# Antibody Fv design against a Bacillaceae glutaredoxin domain-containing protein

The target is a glutaredoxin domain-containing protein from Bacillaceae, possibly a single domain of it.

Target sequence: MSTSIIVYTQQSCSHCHRQMEWMNKKHIPFEERDISNEDCRNEFLDLEGKGTPLTLLKSKNTNEIITGFNEKMLAKRLLLD

Starting Fv, with heavy and light chains each numbered sequentially: VH: EVQLQESGPSLVKPSQTLSLTCSVTGDSLTVYPWSWIRKFPGNKLEYMGYIRSSGDTVYHPSLKSRISITRDTSKNQYYLQLNSVTTEDTATYYCARGTGEYWGQGTSVTVSS VL: DIVLTQSPATLSVTPGDSVSLSCRASQSVLFELHWYQQKSHESPRLLIKYAKSSVSGIPSRFSGSGSGTDFTLSINSVETEDFGMYFCQQSNSDPKTFGGGTKLEIK

The two are predicted to dock like this:
């Protein structure tokens, strides 16, 4: 079962850079969506986004939003059974 | 394709509880907020409240004492309960996703003795 | 609550006319202002989101402008299917609120 991962980001967001670096190091594929782009900004707001990073996890059984760089929660959701 | 459909009674007596169901296909309930909106006679719209992806709810202050929005993610349904209705609650009730890209068809509810 | 005041209440036009519908907010809603059309016996249809962003499937004759407190929906060359009610709605602050509507009718 694959998980689709979208990370909403801003260029000036240090937590965004740290999260993406962590995901790359762990070989976790994701799509970055920079909210400076109007469509990505509107998507972020549709999700009631309040700050970046915002991570959207889509899997066959569950969909989930994670706010901020929460390494423990991301590891639990993405690396642990 | 995302689709929403309201169901419930069309007639409710004053002082009773109005209970409506929104059945959702084509999307999960745990990503976007999901709303209840009503249109009164005279074409006035009221945003009654919504349930966030987290499960937290937000209600219009005038309704807070008698409104409840809940969901059952296993059935992909979310619900409206409005307690102690009066004739002023006569309206067409809609369920909708987020910014209103998707709406149900609406269900007409009359509150009358 | 943020009050959205729409004007005019009724706008009578001939097909082919270009029109503008106004929505004024009692305090800033930034750009979080959305426009809907509702015809008799139908659900509302989203036309414009976030003040000016296009919505898939909506004719390009619909456009939005404004920010803060003053917003405009423009219909360039009104068609017969455009007659009906138009509502603005803000999502900047809870409770979310709607305007009172503008009726667009044939002259």
């Amino acid at each position: 079962m694959s998980t689709s991962i979208i990370v909403y980001t801003q260029q000036s967001c240090s937590h965004c850079h740290r999260q993406m670096e962590w995901m790359n190091k762990k070989h976790i594929p994701f799509e970055e969506r920079d909210i400076s782009n109007e469509d990505c900004r509107n998507e972020f707001l549709d999700l009631e986004g309040k700050g970046t990073p915002l991570t959207l996890l889509k899997s066959k059984n569950t969909n989930e939003i994670i706010t901020g760089f929460n390494e423990k929660m991301l590891a639990k959701r993405l690396l642990l059974d | 394709e995302v689709q929403l459909q309201e169901s419930g009674p069309s007639l409710v007596k004053p002082s009773q509880t109005l209970s409506l169901t929104c059945s959702v296909t084509g999307d999960s309930l745990t990503v976007y907020p999901w709303s209840w909106i009503r249109k009164f006679p005279g074409n006035k719209l009221e945003y009654m409240g919504y349930i966030r992806s987290s499960g937290d709810t937000v209600y219009h202050p005038s309704l807070k004492s008698r409104i409840s929005i809940t969901r059952d993610t296993s059935k992909n349904q979310y619900y409206l309960q409005l307690n102690s209705v009066t004739t002023e609650d006569t309206a067409t009730y809609y369920c909708a996703r987020g910014t209103g890209e998707y709406w149900g068809q609406g269900t007409s509810v009359t509150v009358s003795s | 609550d943020i009050v959205l005041t729409q004007s005019p209440a009724t706008l009578s036009v001939t097909p082919g006319d270009s029109v503008s519908l106004s929505c004024r907010a009692s305090q800033s809603v930034l750009f979080e202002l959305h426009w809907y059309q509702q015809k008799s016996h139908e659900s509302p249809r989203l036309l414009i989101k976030y003040a000016k962003s296009s919505v898939s499937g909506i004719p390009s004759r619909f456009s939005g402008s404004g920010s803060g407190t003053d917003f405009t929906l423009s219909i360039n060359s009104v068609e017969t299917e455009d007659f009906g009610m138009y509502f603005c709605q803000q999502s900047n602050s809870d409770p979310k609120t709607f305007g009172g509507g503008t009726k667009l009718e044939i002259k």

All structures and binding effects here are computed estimates that only experiments could confirm.

## Trial 1: heavy R52→S / light F31→Y / light Y50→H

Heavy R52 forms a salt bridge with target E48, and light F31 rests against target R41 and L45. Light Y50 lies on target N42 and L45 and hydrogen-bonds to target D46, including its backbone. With these residues changed to serine, tyrosine and histidine, the predicted outcome for binding is a steep decline.

The variant has no reliable pose, so its contacts are unknown. Serine cannot supply arginine's charge, and histidine lacks tyrosine's reach, but the effects of the replacements cannot be separated.

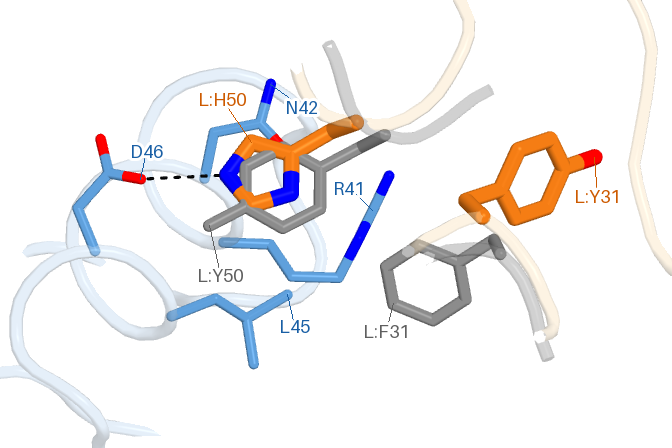
Light Y50→H and light F31→Y beside target R41, N42, L45 and D46, with old side chains gray, new ones orange and target residues blue. These views use one predicted model apiece and draw its polar contacts as dashes; the text goes by what most predictions agree on, which may be fewer bonds.

## Trial 2: heavy S28→N / heavy Y50→N / light S53→N

Heavy S28 grazes target N63, heavy Y50 hydrogen-bonds to target E48, and light S53 hydrogen-bonds to target E38 and N42. Placing asparagine at all three positions likely disfavors complex formation strongly.

No trustworthy binding arrangement emerges. Asparagine can form hydrogen bonds, but it is longer than serine and shorter than tyrosine, so it may not reach the same partners in the same way.

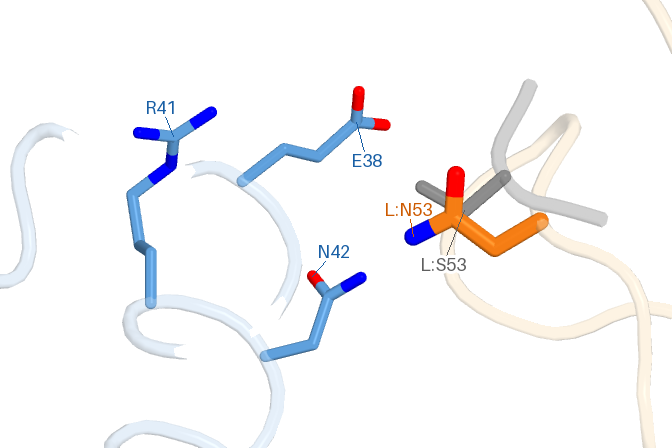
Light S53→N with target E38, R41 and N42.

## Trial 3: heavy P33→N / light F31→W

Heavy P33 sits against target E48, while light F31 covers target R41 and L45. Our model suggests that the paired replacement severely hinders recognition of the target.

The placement of the Fv becomes uncertain. Losing proline may loosen CDR-H1, or tryptophan may be too bulky for the phenylalanine site; either could account for the result.

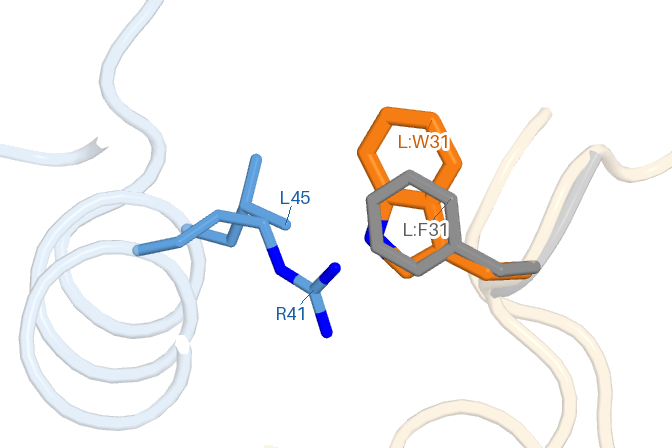
Light F31→W near target R41 and L45, with the variant overlaid on the earlier design's pose.

## Trial 4: heavy R52→I / light Y50→W

Heavy R52 pairs with target E48, and light Y50 contacts target N42, L45 and D46. Bottom line on isoleucine and tryptophan at these positions: much poorer predicted binding.

There is no dependable pose to inspect. Isoleucine removes a positive charge, and tryptophan stays aromatic but lacks tyrosine's hydroxyl, so polar contacts to both target acids are plausibly at risk.

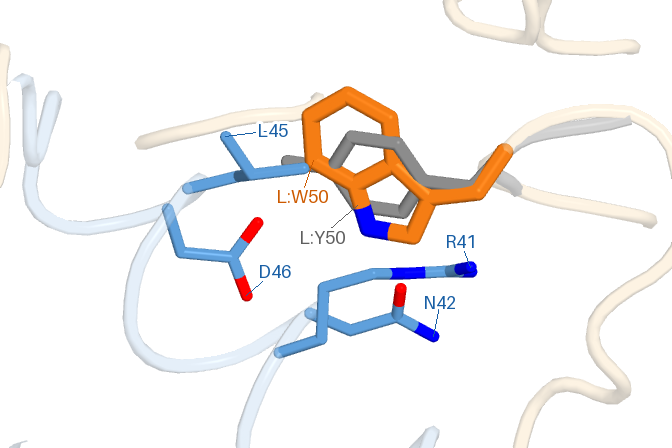
Light Y50→W near target R41, N42, L45 and D46, superimposed on the earlier design's pose.

## Trial 5: heavy S28→T / light E32→L / light K96→R

Heavy S28 brushes target N63, light E32 brushes target L45, and light K96 in CDR-L3 has no persistent target contact. The three are changed together, and the predicted outcome for binding is an improvement. This variant becomes the best design so far.

Light R96 forms a salt bridge with target E48, perhaps because arginine reaches farther than lysine. Heavy T28 lightly touches target N61, T62 and N63. Light L32 still only brushes target L45, but removes a negative charge facing an acidic surface. The new salt bridge is an appealing explanation, though no replacement is tested alone.

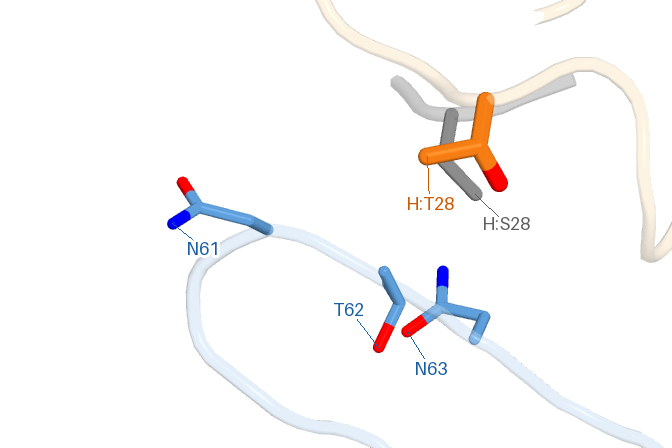
Heavy S28→T with target N61, T62 and N63.

## Trial 6: heavy Y32→Q

Heavy Y32, in CDR-H1, packs against target D46 and L47. Replacing it with glutamine likely disfavors complex formation relative to the best design so far.

Heavy Q32 keeps contact with target D46 but not L47. Light Y50 also loses its hydrogen bond to the target D46 backbone, and light R96 loses its salt bridge with target E48. The broad ring probably helps seat the Fv so that these bonds can form. Tyrosine stays.

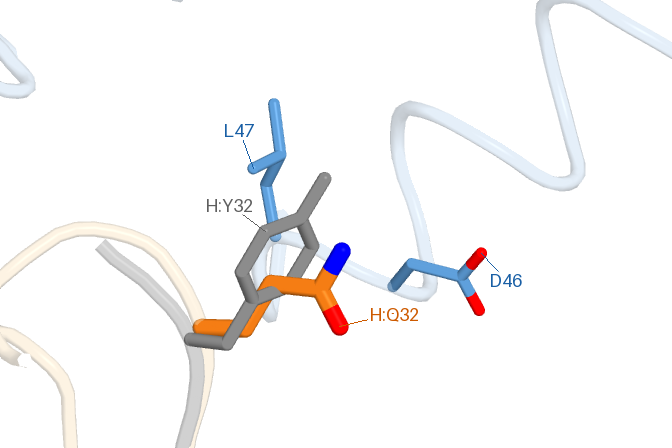
Heavy Y32→Q with target D46 and L47.

## Trial 7: heavy T99→P / heavy E101→D

In CDR-H3, heavy T99 makes only glancing contact with target D46, and heavy E101 holds a negative charge close to that same acid. Our model suggests that the paired replacement enhances recognition of the target. Both changes enter the best design so far.

Heavy P99 now packs against target D46, while the shorter heavy D101 has no lasting target contact. Closer packing, a stiffer loop and reduced charge repulsion may each contribute.

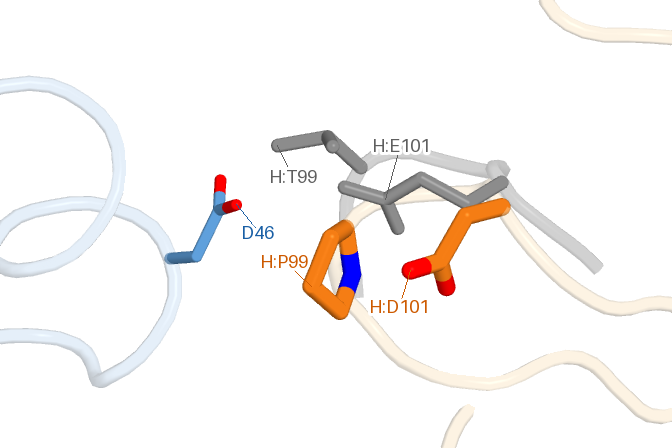
Heavy T99→P and heavy E101→D with target D46.

## Trial 8: light V55→I

Light V55, in CDR-L2, makes no consistent contact with the target. Bottom line on isoleucine here: predicted binding is essentially unaffected.

Light I55 does not engage the target either, so its extra carbon presumably has nothing to add to the interface. The best design so far keeps valine.

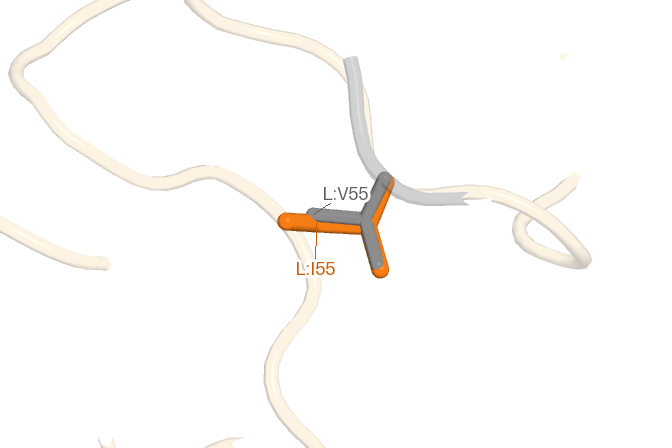
Light V55→I, with no target residue near enough to be drawn.

## Trial 9: light F31→I

Light F31, in CDR-L1, lies against R41 and L45 on a target helix. It is changed to isoleucine, and the predicted outcome for binding is a decline.

Light I31 only skims those residues. A smaller, branched side chain apparently cannot cover them as a flat ring does, which suggests that being nonpolar is not enough here. Phenylalanine is retained.

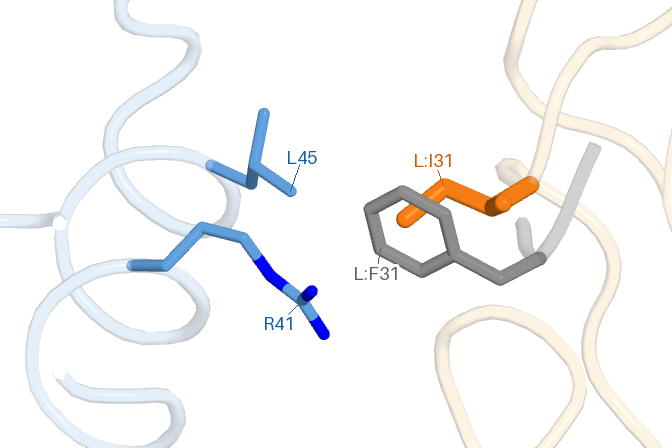
Light F31→I with target R41 and L45.

## Trial 10: heavy Y50→L

Heavy Y50, in CDR-H2, hydrogen-bonds to target E48 in the starting design but only grazes it in the best design so far. Replacing it with leucine likely favors complex formation, and this variant becomes the best design so far.

Heavy L50 has no regular target contact, and the salt bridge from light framework K49 to target D46 disappears. The contacts do not explain the gain. A smaller side chain might leave more room for the arginines around target E48, but that is conjecture.

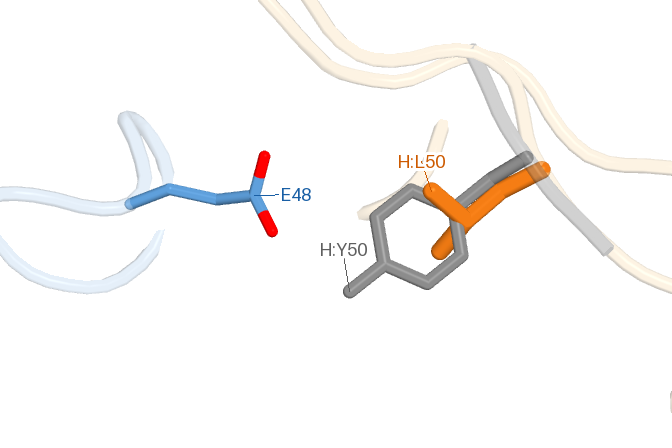
Heavy Y50→L with target E48.

## Trial 11: heavy T28→S / heavy R52→S / heavy P99→T

Heavy T28 brushes target N63, heavy R52 both packs against and forms a salt bridge with target E48, and heavy P99 rests on target D46. Our model suggests that these replacements together greatly hinder recognition of the target.

No credible pose is found. Heavy S28 and T99 both occur in the starting design, which does dock, so suspicion falls mainly on losing heavy R52, although that change is not isolated. The variant is set aside.

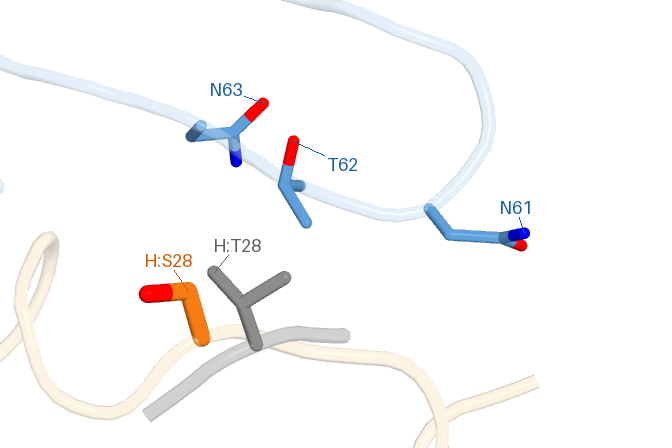
Heavy T28→S with target N61, T62 and N63.

## Trial 12: heavy T28→M / heavy Y32→F / heavy P99→G

Heavy T28 is in slight contact with target N63, heavy Y32 covers target D46 and L47, and heavy P99 meets target D46. Bottom line on methionine, phenylalanine and glycine here: poorer predicted binding, so none is kept.

Heavy M28 packs against target N61, T62 and N63, and heavy F32 preserves the ring's contacts, but heavy G99 hardly reaches target D46. Lost packing and a more flexible CDR-H3 may outweigh the added contact, though the methionine or the missing hydroxyl could also carry a cost.

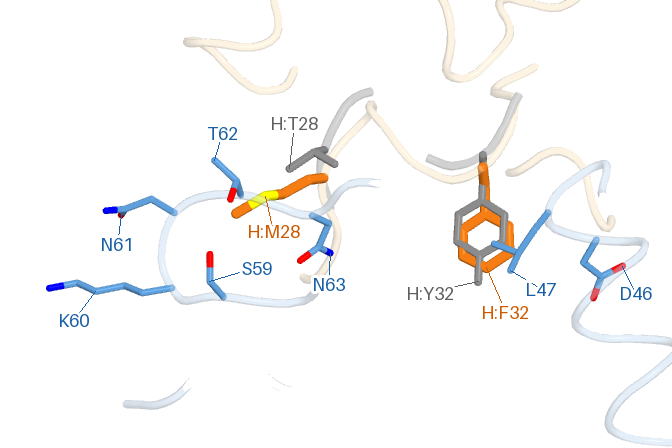
Heavy T28→M and heavy Y32→F with target D46, L47, S59, K60, N61, T62 and N63.

## Trial 13: heavy R52→K / light S53→D

Heavy R52 engages target E48, and light S53 in CDR-L2 hydrogen-bonds to target E38 and N42. They become lysine and aspartate, and the predicted outcome for binding is a large decline.

The complex cannot be modelled with confidence. Lysine keeps the charge but lacks arginine's flat, hydrogen-bonding end, while aspartate would bring a negative charge toward target E38. Either may be responsible.

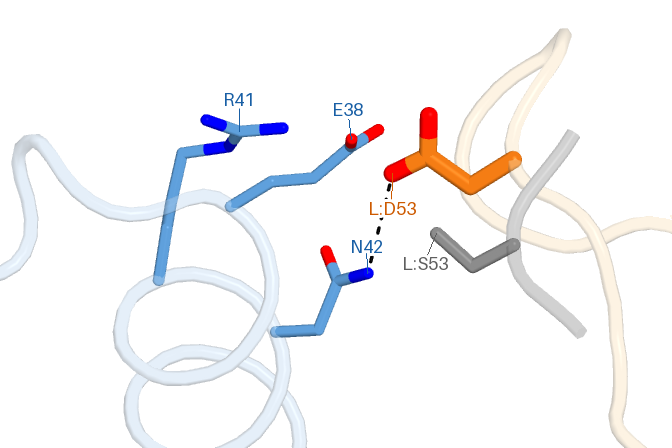
Light S53→D with target E38, R41 and N42.

## Trial 14: heavy R52→I / light S53→G

Heavy R52 supplies a salt bridge to target E48, and light S53 supplies hydrogen bonds to target E38 and N42. Isoleucine and glycine in their place likely disfavor complex formation by a wide margin.

The pose is again unresolved. Neither new residue has a polar side chain, so the Fv probably loses anchors on both chains at once.

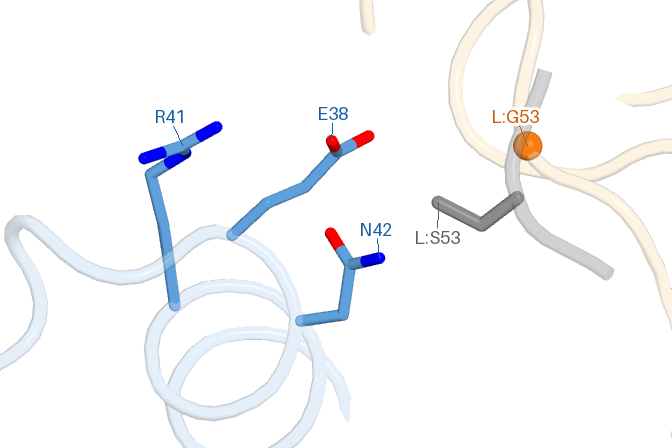
Light S53→G with target E38, R41 and N42.

## Trial 15: heavy P33→Q / light F31→E / light Y50→N

Heavy P33 contacts target E48, light F31 contacts target R41 and L45, and light Y50 spans target N42, L45 and D46. Our model suggests that this set of polar replacements sharply hinders recognition of the target.

No convincing docked structure results. Glutamate could in principle pair with target R41, but both rings covering target L45 are gone, along with the proline, and their separate costs are unknown.

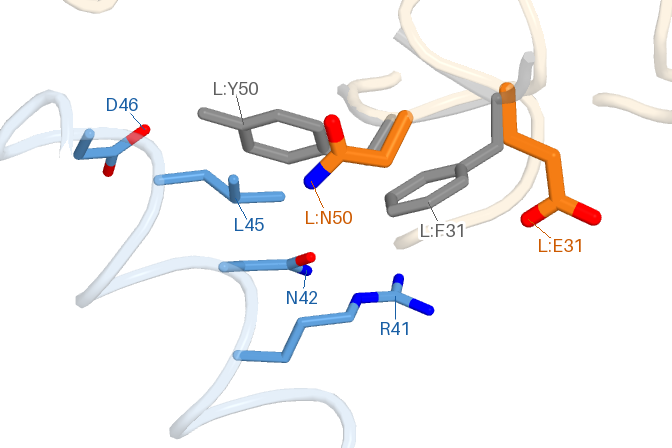
Light Y50→N and light F31→E near target R41, N42, L45 and D46, overlaid on the earlier design's pose.

## The final design

The best design overall comes from trial 10 and carries heavy S28→T / Y50→L / T99→P / E101→D and light E32→L / K96→R. It has a confidently modelled interface and is predicted to bind far better than the starting Fv.

Final sequence: VH: EVQLQESGPSLVKPSQTLSLTCSVTGDTLTVYPWSWIRKFPGNKLEYMGLIRSSGDTVYHPSLKSRISITRDTSKNQYYLQLNSVTTEDTATYYCARGPGDYWGQGTSVTVSS VL: DIVLTQSPATLSVTPGDSVSLSCRASQSVLFLLHWYQQKSHESPRLLIKYAKSSVSGIPSRFSGSGSGTDFTLSINSVETEDFGMYFCQQSNSDPRTFGGGTKLEIK

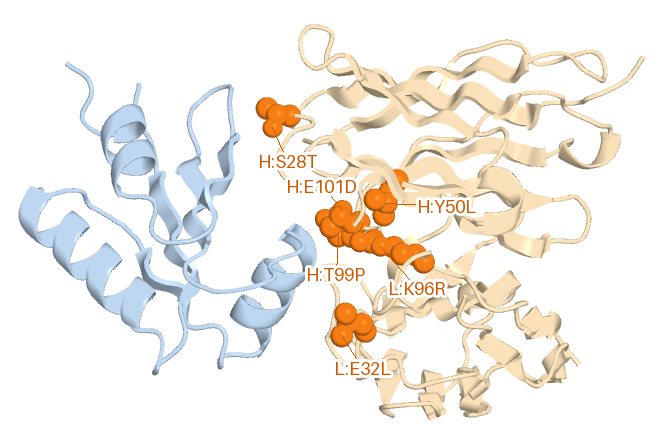
The whole final complex, with the target pale blue, the binder pale orange and side chains that differ from the start as orange spheres.

## What this target wants from a binder

The predictions favor arginines at heavy 52 and light 96, both paired with the loop residue E48 of the target, with heavy P33 packed alongside. Every variant lacking heavy R52 is predicted to bind far worse, though each also carries other replacements.

Along the target's helical surface, they favor aromatic rings: light F31 over target R41 and L45, heavy Y32 over target D46 and L47, and light Y50 over target N42 and L45, with hydrogen bonds to target D46. Single replacements support the first two; the evidence for light Y50 comes from combinations, as it does for the small hydroxyl side chain of light S53 beside target E38 and N42. Heavy P99 adds packing on target D46. Heavy V31, never varied, covers target strand residues L56, N63 and I65. At heavy 50, leucine is preferred to tyrosine despite making no steady contact.

The predictions argue against trading the contacting rings for smaller or polar side chains, and, more tentatively, against enlarging them to tryptophan or placing acids close to target E38 and D46.